Designing a nanobody against a Flavobacteriaceae four helix bundle protein

Target sequence: MTIQRFEDLKVWQKSQDLAVLIYKQFRDSKDFGFREQITRASVSISNNIAEGFERSSNADFKRFLYFSLASNSELRSMFYLAQSL

Starting nanobody: QVQLVESGGGLVQAGGSLRLSCAASRSTFSILNMGWYRQAPGKQRELVADIFDDGIIFYADSVKGRFTIARDNAKNTAYLQMNSLKPEDTAVYYCNARRRRDYTDELWGQGTQVTVSS

Predicted structure:
């Protein structure tokens, strides 16, 4: 199967599933600042994958994947904080 | 507001060197990455180099071995050393950065002209 669209990337699909779960988990949260940050972090993972896929150079694609990894690390950090509260 | 202040462009003969700098001012968050894109007339803007706050670096293939990027995290400043310049390096060079936790908004400098004469 030839990958012609970012929607066909399994890593993108899984990152979208994760964002949906984060939105559902925090939909009714009254901590609006935390909710805003954790949902933005979750969406950024998949959005950077998608944007990187559309870049014309391999180096730029890898750079966007690194943005995505940074967002994933932030999401994990925020999840540990949420568990502690 | 965070602003990117660029300097260091100019005119140089082929084989020469230039050093670009880009400083991020007034940021309340750490700067995740700092780097450059360039755009020559009639061409797409392309990545040149980028350096992250943990020291990870990306270079375009066309500049590897000739350009070196570095940053001073204490000053929120990045430097691009451009050696062995070629006429095809002629372009407007734009500083680019993101703050950590500002995932979709890129910061762009105003651009600096680099002209390499043969």
């Amino acid at each position: 199967m030839t990958i012609q669209r970012f929607e066909d990337l399994k890593v993108w699909q899984k990152s979208q599933d994760l964002a949906v779960l984060i939105y559902k988990q925090f939909r009714d949260s009254k901590d609006f600042g935390f909710r805003e940050q954790i949902t933005r972090a979750s969406v950024s993972i998949s959005n950077n994958i998608a944007e990187g896929f559309e870049r014309s150079s391999n180096a730029d694609f890898k750079r966007f994947l690194y943005f995505s990894l940074a967002s994933n690390s932030e999401l994990r950090s925020m999840f540990y904080l949420a568990q502690s509260l | 507001q965070v602003q990117l202040v660029e300097s260091g462009g100019g005119l140089v003969q082929a084989g020469g060197s230039l050093r670009l700098s880009c400083a991020a001012s007034r940021s309340t968050f750490s700067i995740l990455n700092m780097g450059w894109y360039r755009q020559a007339p009639g061409k797409q803007r392309e990545l040149v180099a980028d350096i992250f706050d943990d020291g990870i670096i990306f270079y375009a293939d066309s500049v590897k071995g000739r350009f070196t990027i570095a940053r001073d995290n204490a000053k929120n400043t990045a430097y691009l050393q451009m050696n062995s310049l070629k006429p095809e390096d002629t372009a407007v060079y734009y500083c680019n950065a993101r703050r950590r936790r500002d995932y979709t908004d890129e910061l762009w400098g105003q651009g600096t002209q680099v002209t390499v004469s043969s």

The site is a mostly helical surface of the target. Its aromatic residues Phe64, Tyr66 and Phe67 lie beside the positively charged Arg63, while Arg40, Ser44 and Glu74 form a more polar patch. The starting nanobody reaches the site with its three binding loops (CDR1 to CDR3) and framework residues Tyr37 and Leu47. Numbering runs sequentially along each chain, without an antibody scheme.

All structures and binding effects here are computed, and only experiments could confirm them. Every mutation is in the nanobody, and each mutant is compared with the parent sequence, the best design up to that point.

1. What happens with I56F, R100G and R101L? In CDR2, Ile56 rests against target Tyr66. In CDR3, Arg100 and Arg101 graze target Glu74, and Arg101 also brushes target Gln37 and Arg40. Result: The mutant ranks far worse and has no reliable modelled placement. Crowding at position 56 or a floppier CDR3 could be responsible, but the effects cannot be separated.

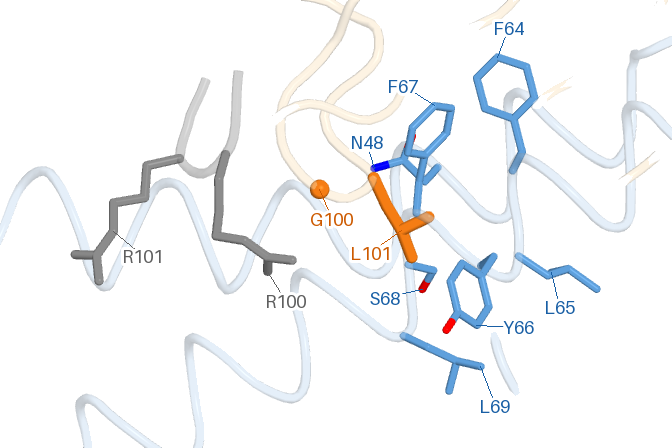
R101L and R100G overlaid on the parent's pose near target Asn48, Phe64 and Phe67, with old side chains gray, new ones orange and target residues blue. Each close-up shows one of several predicted models, with close polar atoms joined by dashes; the text follows the consensus of the predictions, so the two can differ.

2. How do N33S, D102S and E106W fare? Asn33 in CDR1 touches target Phe67. In CDR3, Asp102 forms a salt bridge with target Arg40, and Glu106 sits near the like charge of target Glu51. Result: Predicted affinity rises, and this mutant becomes the parent sequence. Trp106 lies against target Phe64 and Phe67, Ser33 still touches Phe67, and Ser102 has no lasting contact. Nanobody Arg100 gains a salt bridge to target Glu74, while Arg98 loses its hydrogen bond to target Asn48. Trading charge repulsion for aromatic packing probably helps, though all three mutations share the credit.

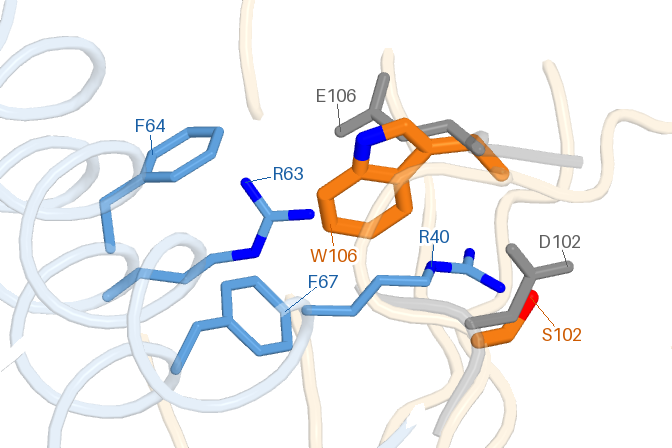
E106W and D102S with target Arg40, Arg63, Phe64 and Phe67.

3. What about D54E, R98E and Y103T? Asp54 in CDR2 hydrogen-bonds to target Tyr66, and Arg98 in CDR3 leans on target Phe67. Tyr103, also in CDR3, covers target Arg40, Ala41 and Ser44 and hydrogen-bonds to Glu74. Result: Predicted affinity falls steeply, and the pose is uncertain. Reversing a charge and shortening a broadly contacting side chain may disturb both halves of the site.

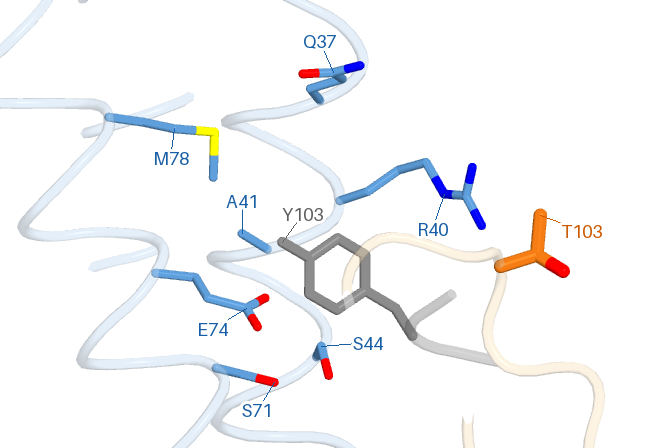
Y103T overlaid on the parent's pose, with target Arg40, Ser44 and Glu74.

4. What follows from S33Y, I56V and Y103T? Ser33 touches target Phe67, Ile56 meets target Tyr66, and Tyr103 spans the polar patch. Result: This mutant ranks far worse, with no dependable docking. Tyrosine may be too bulky at 33, while the other mutations shrink side chains that make contacts.

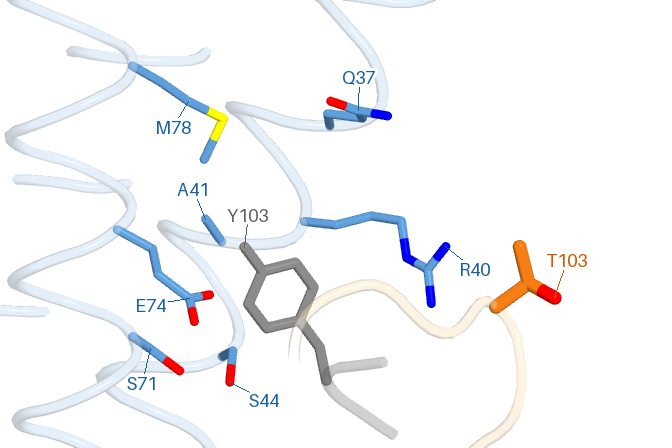
Y103T laid over the parent's pose beside target Ala41, Ser44 and Glu74.

5. How does the nanobody respond to L32M, D50L and F52L? Leu32 in CDR1 contacts target Phe67. In CDR2, Asp50 forms a salt bridge with target Arg63, and Phe52 nestles among target Arg63, Tyr66 and Phe67. Result: Predicted affinity falls sharply, and no trustworthy pose emerges. A likely cost is that Arg63 loses both a countercharge and a neighbouring ring.

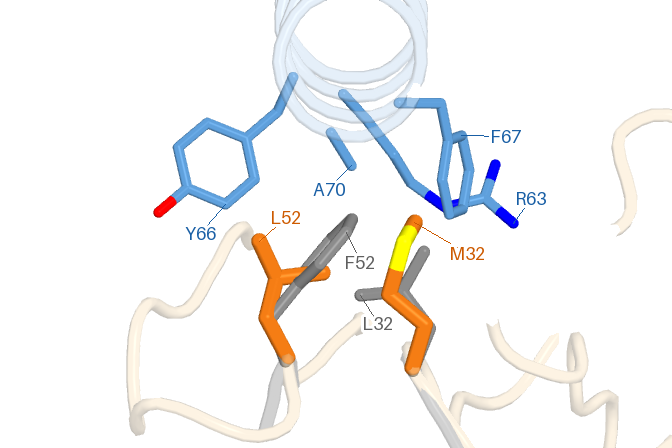
F52L and L32M overlaid on the parent's pose, with target Arg63, Tyr66 and Phe67.

6. Where do L32F, R101Y and Y103L lead? Leu32 sits against target Phe67, Arg101 skims target Glu74, and Tyr103 hydrogen-bonds to that glutamate. Result: The mutant ranks far worse, and its placement is unreliable. Leucine cannot supply the hydrogen bond, but the new rings at 32 and 101 could also be at fault.

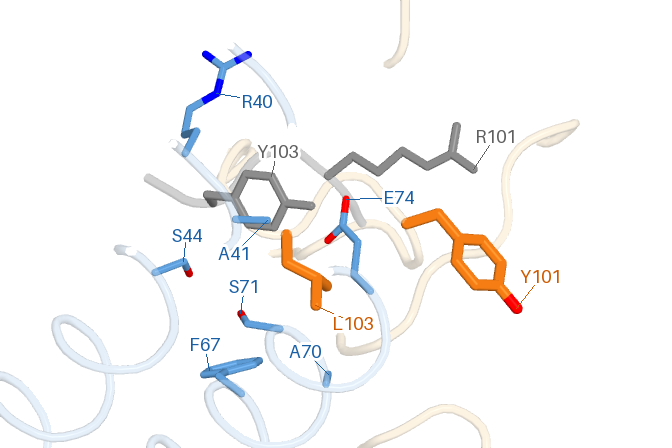
Y103L and R101Y with target Arg40, Ser44, Phe67 and Glu74.

7. What do T104V and W106E do? Thr104 in CDR3 only brushes target Arg40, whereas Trp106 lies against target Phe64 and Phe67. Result: There is a large fall in predicted affinity, with no convincing pose. Restoring glutamate at 106 probably gives up the aromatic packing and may revive the repulsion with target Glu51.

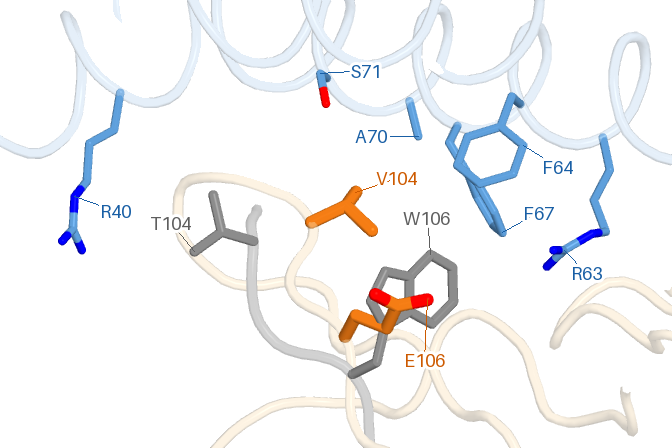
W106E and T104V with target Arg40, Phe64 and Phe67.

8. What is the effect of D50N and D54H? Asp50 pairs with target Arg63, and Asp54 hydrogen-bonds to target Tyr66. Result: The mutant ranks worse. Asn50 holds Arg63 through a neutral hydrogen bond, and His54 has no stable contact. Nanobody Trp106 now touches Arg63, and Arg98 regains its bond to target Asn48. The lost charge pairing is a plausible cause, although position 54 may contribute.

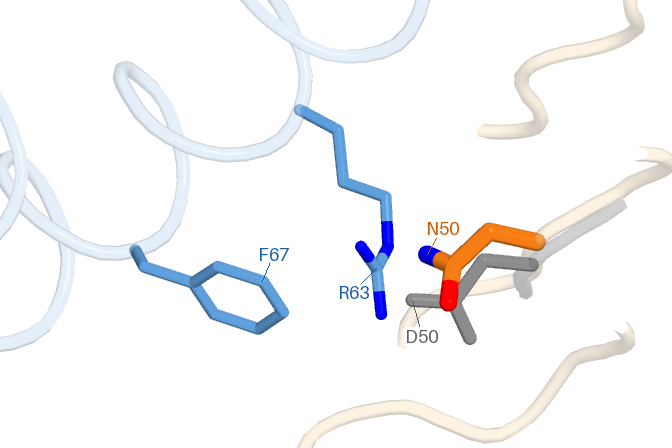
D50N with target Arg63 and Phe67.

9. How do I56G and W106Q compare with the parent sequence? Ile56 rests on target Tyr66, and Trp106 on target Phe64 and Phe67. Result: Predicted affinity falls a long way, and the binding geometry is unresolved. Both mutations take nonpolar surface away from the target's rings, which may explain the loss.

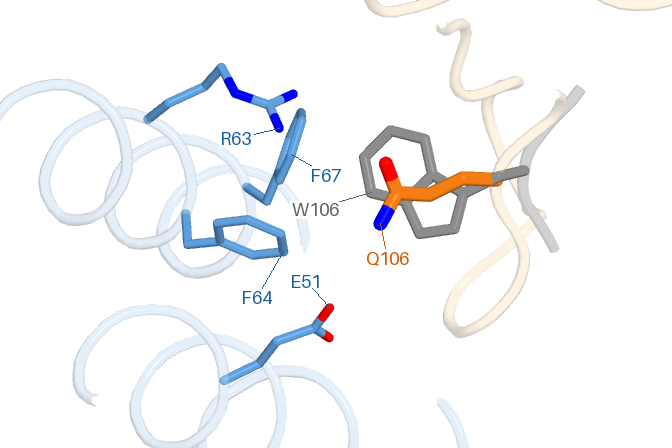
W106Q with target Glu51, Phe64 and Phe67.

10. What comes of D54W, N96E and Y103T? Asp54 hydrogen-bonds to target Tyr66, Asn96 in CDR3 to target Arg63, and Tyr103 to target Glu74. Result: This combination ranks worse. Glu96 forms a salt bridge with Arg63, but Trp54 only grazes Tyr66 and Thr103 retains just target Arg40. Nanobody Arg100 loses its bridge to Glu74, and framework Arg45 nears the like charge of target Arg55. These costs seem to outweigh the new charge pair.

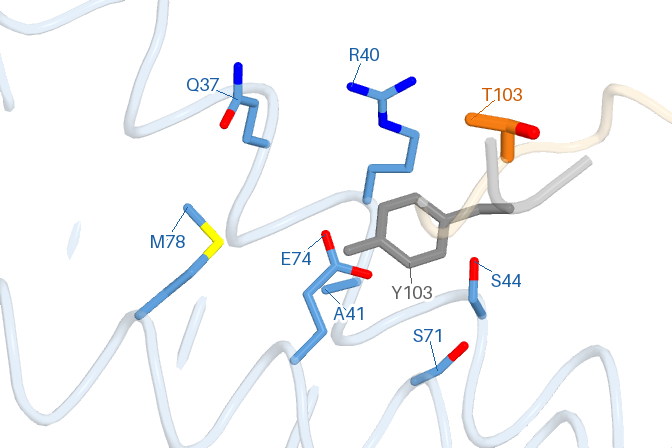
Y103T with target Arg40, Ala41, Ser44 and Glu74.

11. What happens with L32V and Y103F? Leu32 touches target Phe67, and Tyr103 lies across the polar patch, hydrogen-bonded to target Glu74. Result: Predicted affinity falls heavily. Val32 still meets Phe67 and Phe103 still covers target Arg40, Ala41 and Ser44, but its contact with Glu74 disappears along with the hydroxyl. This suggests that Glu74 benefits from a hydrogen-bond donor, though L32V may share the blame.

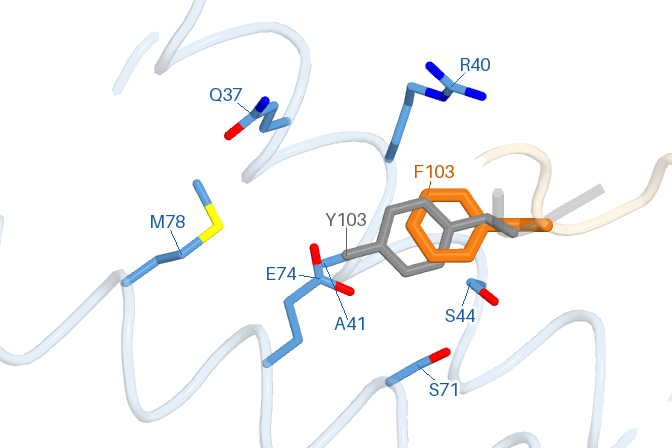
Y103F with target Arg40, Ala41, Ser44 and Glu74.

12. How do S33A, D50P and Y103N fare? Ser33 contacts target Phe67, Asp50 pairs with target Arg63, and Tyr103 stretches from target Arg40 to Glu74. Result: The mutant ranks far worse and cannot be placed with confidence. Proline removes the charge at 50 and could distort the strand there, while asparagine has less reach than tyrosine.

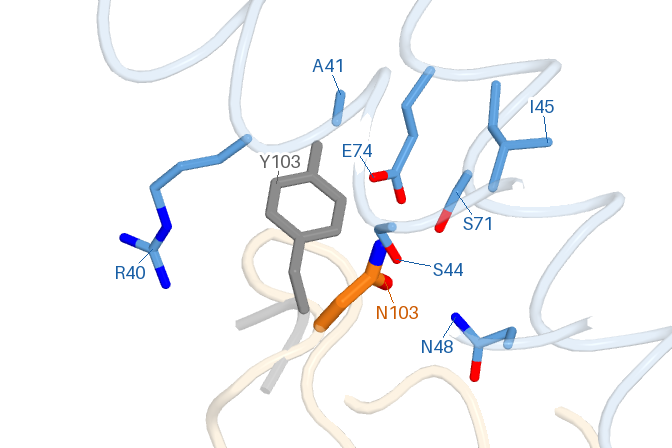
Y103N overlaid on the parent's pose, with target Arg40, Ser44 and Glu74.

13. What about R99P, R101Y and W106Q, all in CDR3? Arg99 has no persistent target contact, Arg101 skims target Glu74, and Trp106 meets target Phe64 and Phe67. Result: Predicted affinity falls. Tyr101 settles against Glu74, but neither Pro99 nor Gln106 engages the target. Losing the tryptophan's packing is the likeliest cost.

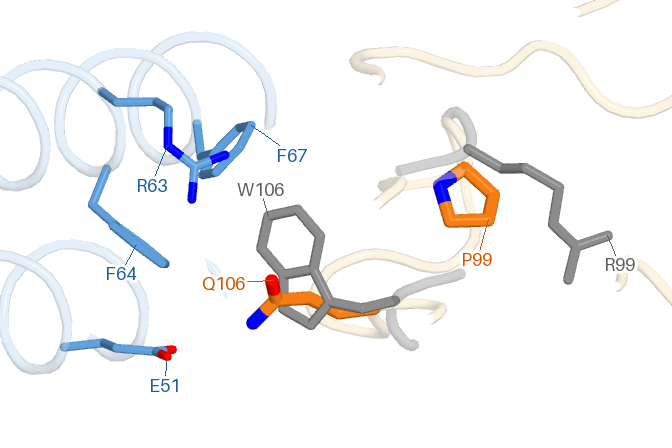
W106Q and R99P with target Glu51, Phe64 and Phe67.

14. What do R100Y and Y103F do? Both old residues hold target Glu74, Arg100 through a salt bridge and Tyr103 through a hydrogen bond. Result: The mutant ranks far worse, without a credible pose. Removing both interactions may leave the glutamate poorly compensated beside the nanobody.

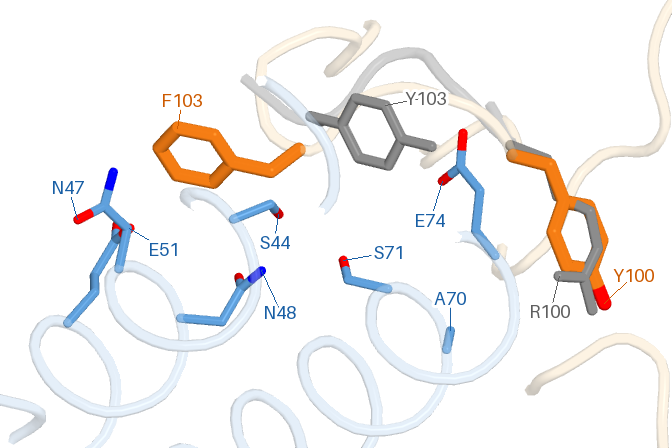
Y103F and R100Y with target Ser44, Ser71 and Glu74.

15. Where do S33G and W106E lead? Ser33 and Trp106 both contact target Phe67, and Trp106 also reaches target Phe64. Result: A fall in predicted affinity follows. Gly33 makes no lasting contact, and Glu106 only brushes target Arg63 and Phe64. Nanobody Arg98 regains its bond to target Asn48, which apparently cannot offset the thinner cover over Phe67.

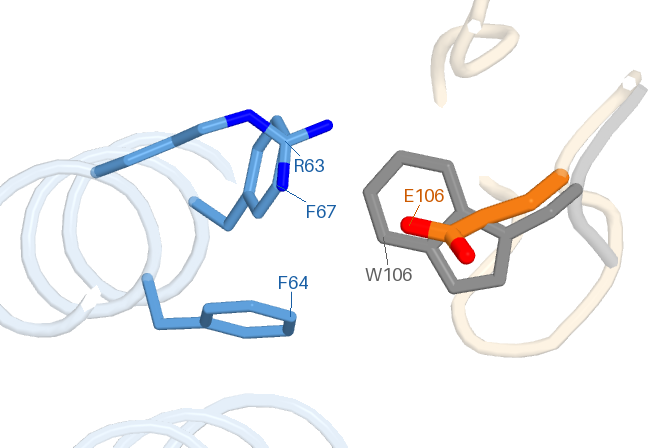
W106E with target Arg63, Phe64 and Phe67.

16. What is the effect of L32S, F58L and Y59H? Leu32 touches target Phe67. In CDR2, Phe58 lies along target Lys62, Arg63 and Tyr66, and Tyr59 grazes target Ala59. Result: The ranking is essentially unchanged, so the parent sequence stays. Ser32 only skims Phe67, Leu58 keeps Lys62 and Arg63, and His59 still grazes Ala59. Nanobody Ser33 gains a hydrogen bond to Arg63, while Tyr37 stops leaning on that arginine and Arg100 loses its bridge to target Glu74. The gains and losses may roughly cancel.

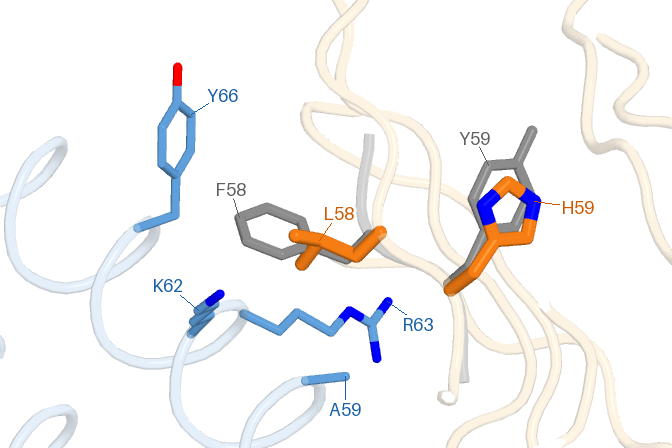
F58L and Y59H with target Ala59, Lys62, Arg63 and Tyr66.

17. How does the nanobody respond to F58L and R101K? Phe58 contacts target Lys62, Arg63 and Tyr66, and Arg101 lightly touches target Glu74. Result: The mutant ranks better and becomes the parent sequence. Leu58 and Lys101 keep those contacts. Nanobody Ser33 trades target Phe67 for a hydrogen bond to Arg63, and Arg98 bonds to target Asn48. Nanobody Asp54 loses its hydrogen bond to Tyr66, and Tyr37 its packing against Arg63. A smaller residue at 58 may let the interface resettle, but the contacts do not clearly explain the gain.

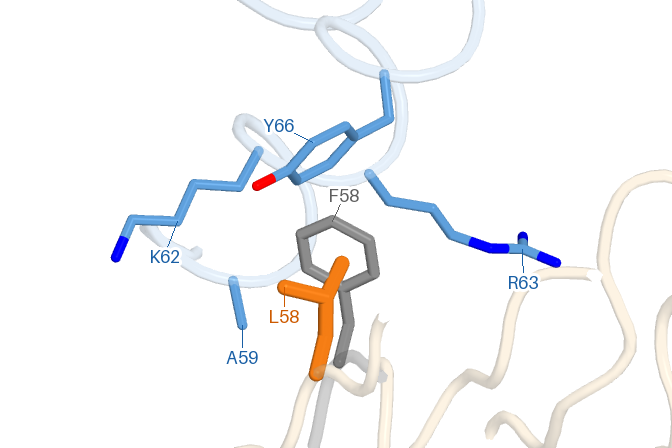
F58L with target Lys62, Arg63 and Tyr66.

18. What comes of N96D, R99P and Y103M? Asn96 hydrogen-bonds to target Arg63, Arg99 has no regular partner, and Tyr103 covers the polar patch and bonds to target Glu74. Result: Predicted affinity rises, and all three mutations are kept. Asp96 forms a salt bridge with Arg63, Pro99 makes no steady contact, and Met103 lies against target Glu36, Gln37 and Arg40. Nanobody Ser102 now touches Arg40 and hydrogen-bonds to Glu74 through both side chain and backbone, while Arg100 loses its bridge and Leu58 leaves target Tyr66. Ser102 seems to inherit the tyrosine's polar role, perhaps helped by proline reshaping the loop, though no mutation's share can be isolated.

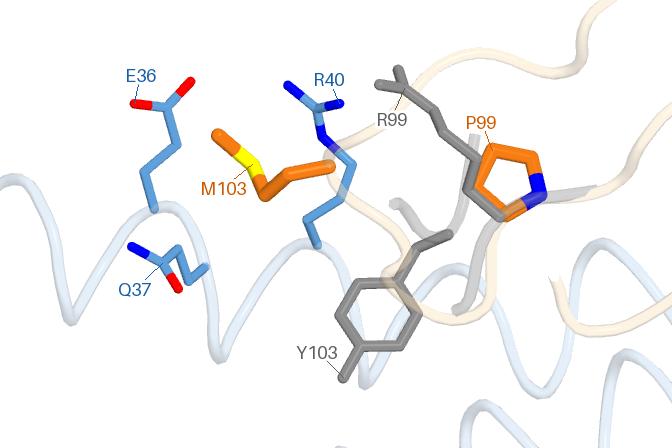
Y103M and R99P with target Glu36, Gln37 and Arg40, the earlier nanobody overlaid on the mutant's pose.

Mutant 18 is the best design overall. It carries N33S, F58L, N96D, R99P, R101K, D102S, Y103M and E106W, ranks far better than the starting nanobody, and has a confidently predicted interface.

Final nanobody: QVQLVESGGGLVQAGGSLRLSCAASRSTFSILSMGWYRQAPGKQRELVADIFDDGIILYADSVKGRFTIARDNAKNTAYLQMNSLKPEDTAVYYCDARPRKSMTDWLWGQGTQVTVSS

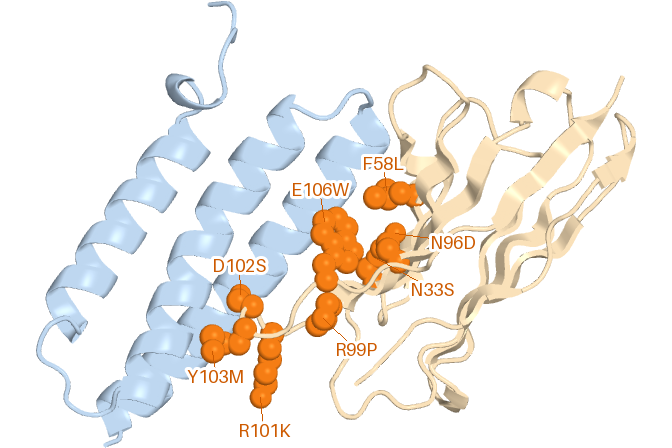
The whole final complex, with the target pale blue, the nanobody pale orange and side chains that differ from the start as orange spheres.

What does this target want from a binder? The predictions favor surrounding target Arg63 with acidic side chains at nanobody positions 50 and 96, supported by hydrogen bonds from Ser33 and Tyr37. Nanobody Tyr37 and Leu47 also engage target Asp60. For the target's aromatic residues, they favor nonpolar cover: Trp106 against Phe64 and Phe67, Phe52 against Tyr66 and Phe67, Leu32 against Phe67, and Ile56 against Tyr66. Leucine suffices at nanobody position 58, and Arg98 links target Phe67 and Asn48.

At the polar patch, the predictions favor a hydrogen-bond donor for target Glu74, supplied by either Tyr103 or Ser102, and a sizeable side chain at 103 against target Arg40. They argue against glutamate or glutamine at 106, removing the charge at 50, and replacing Tyr103 without another donor taking its place. Because the mutations come in groups, each of these preferences remains an inference.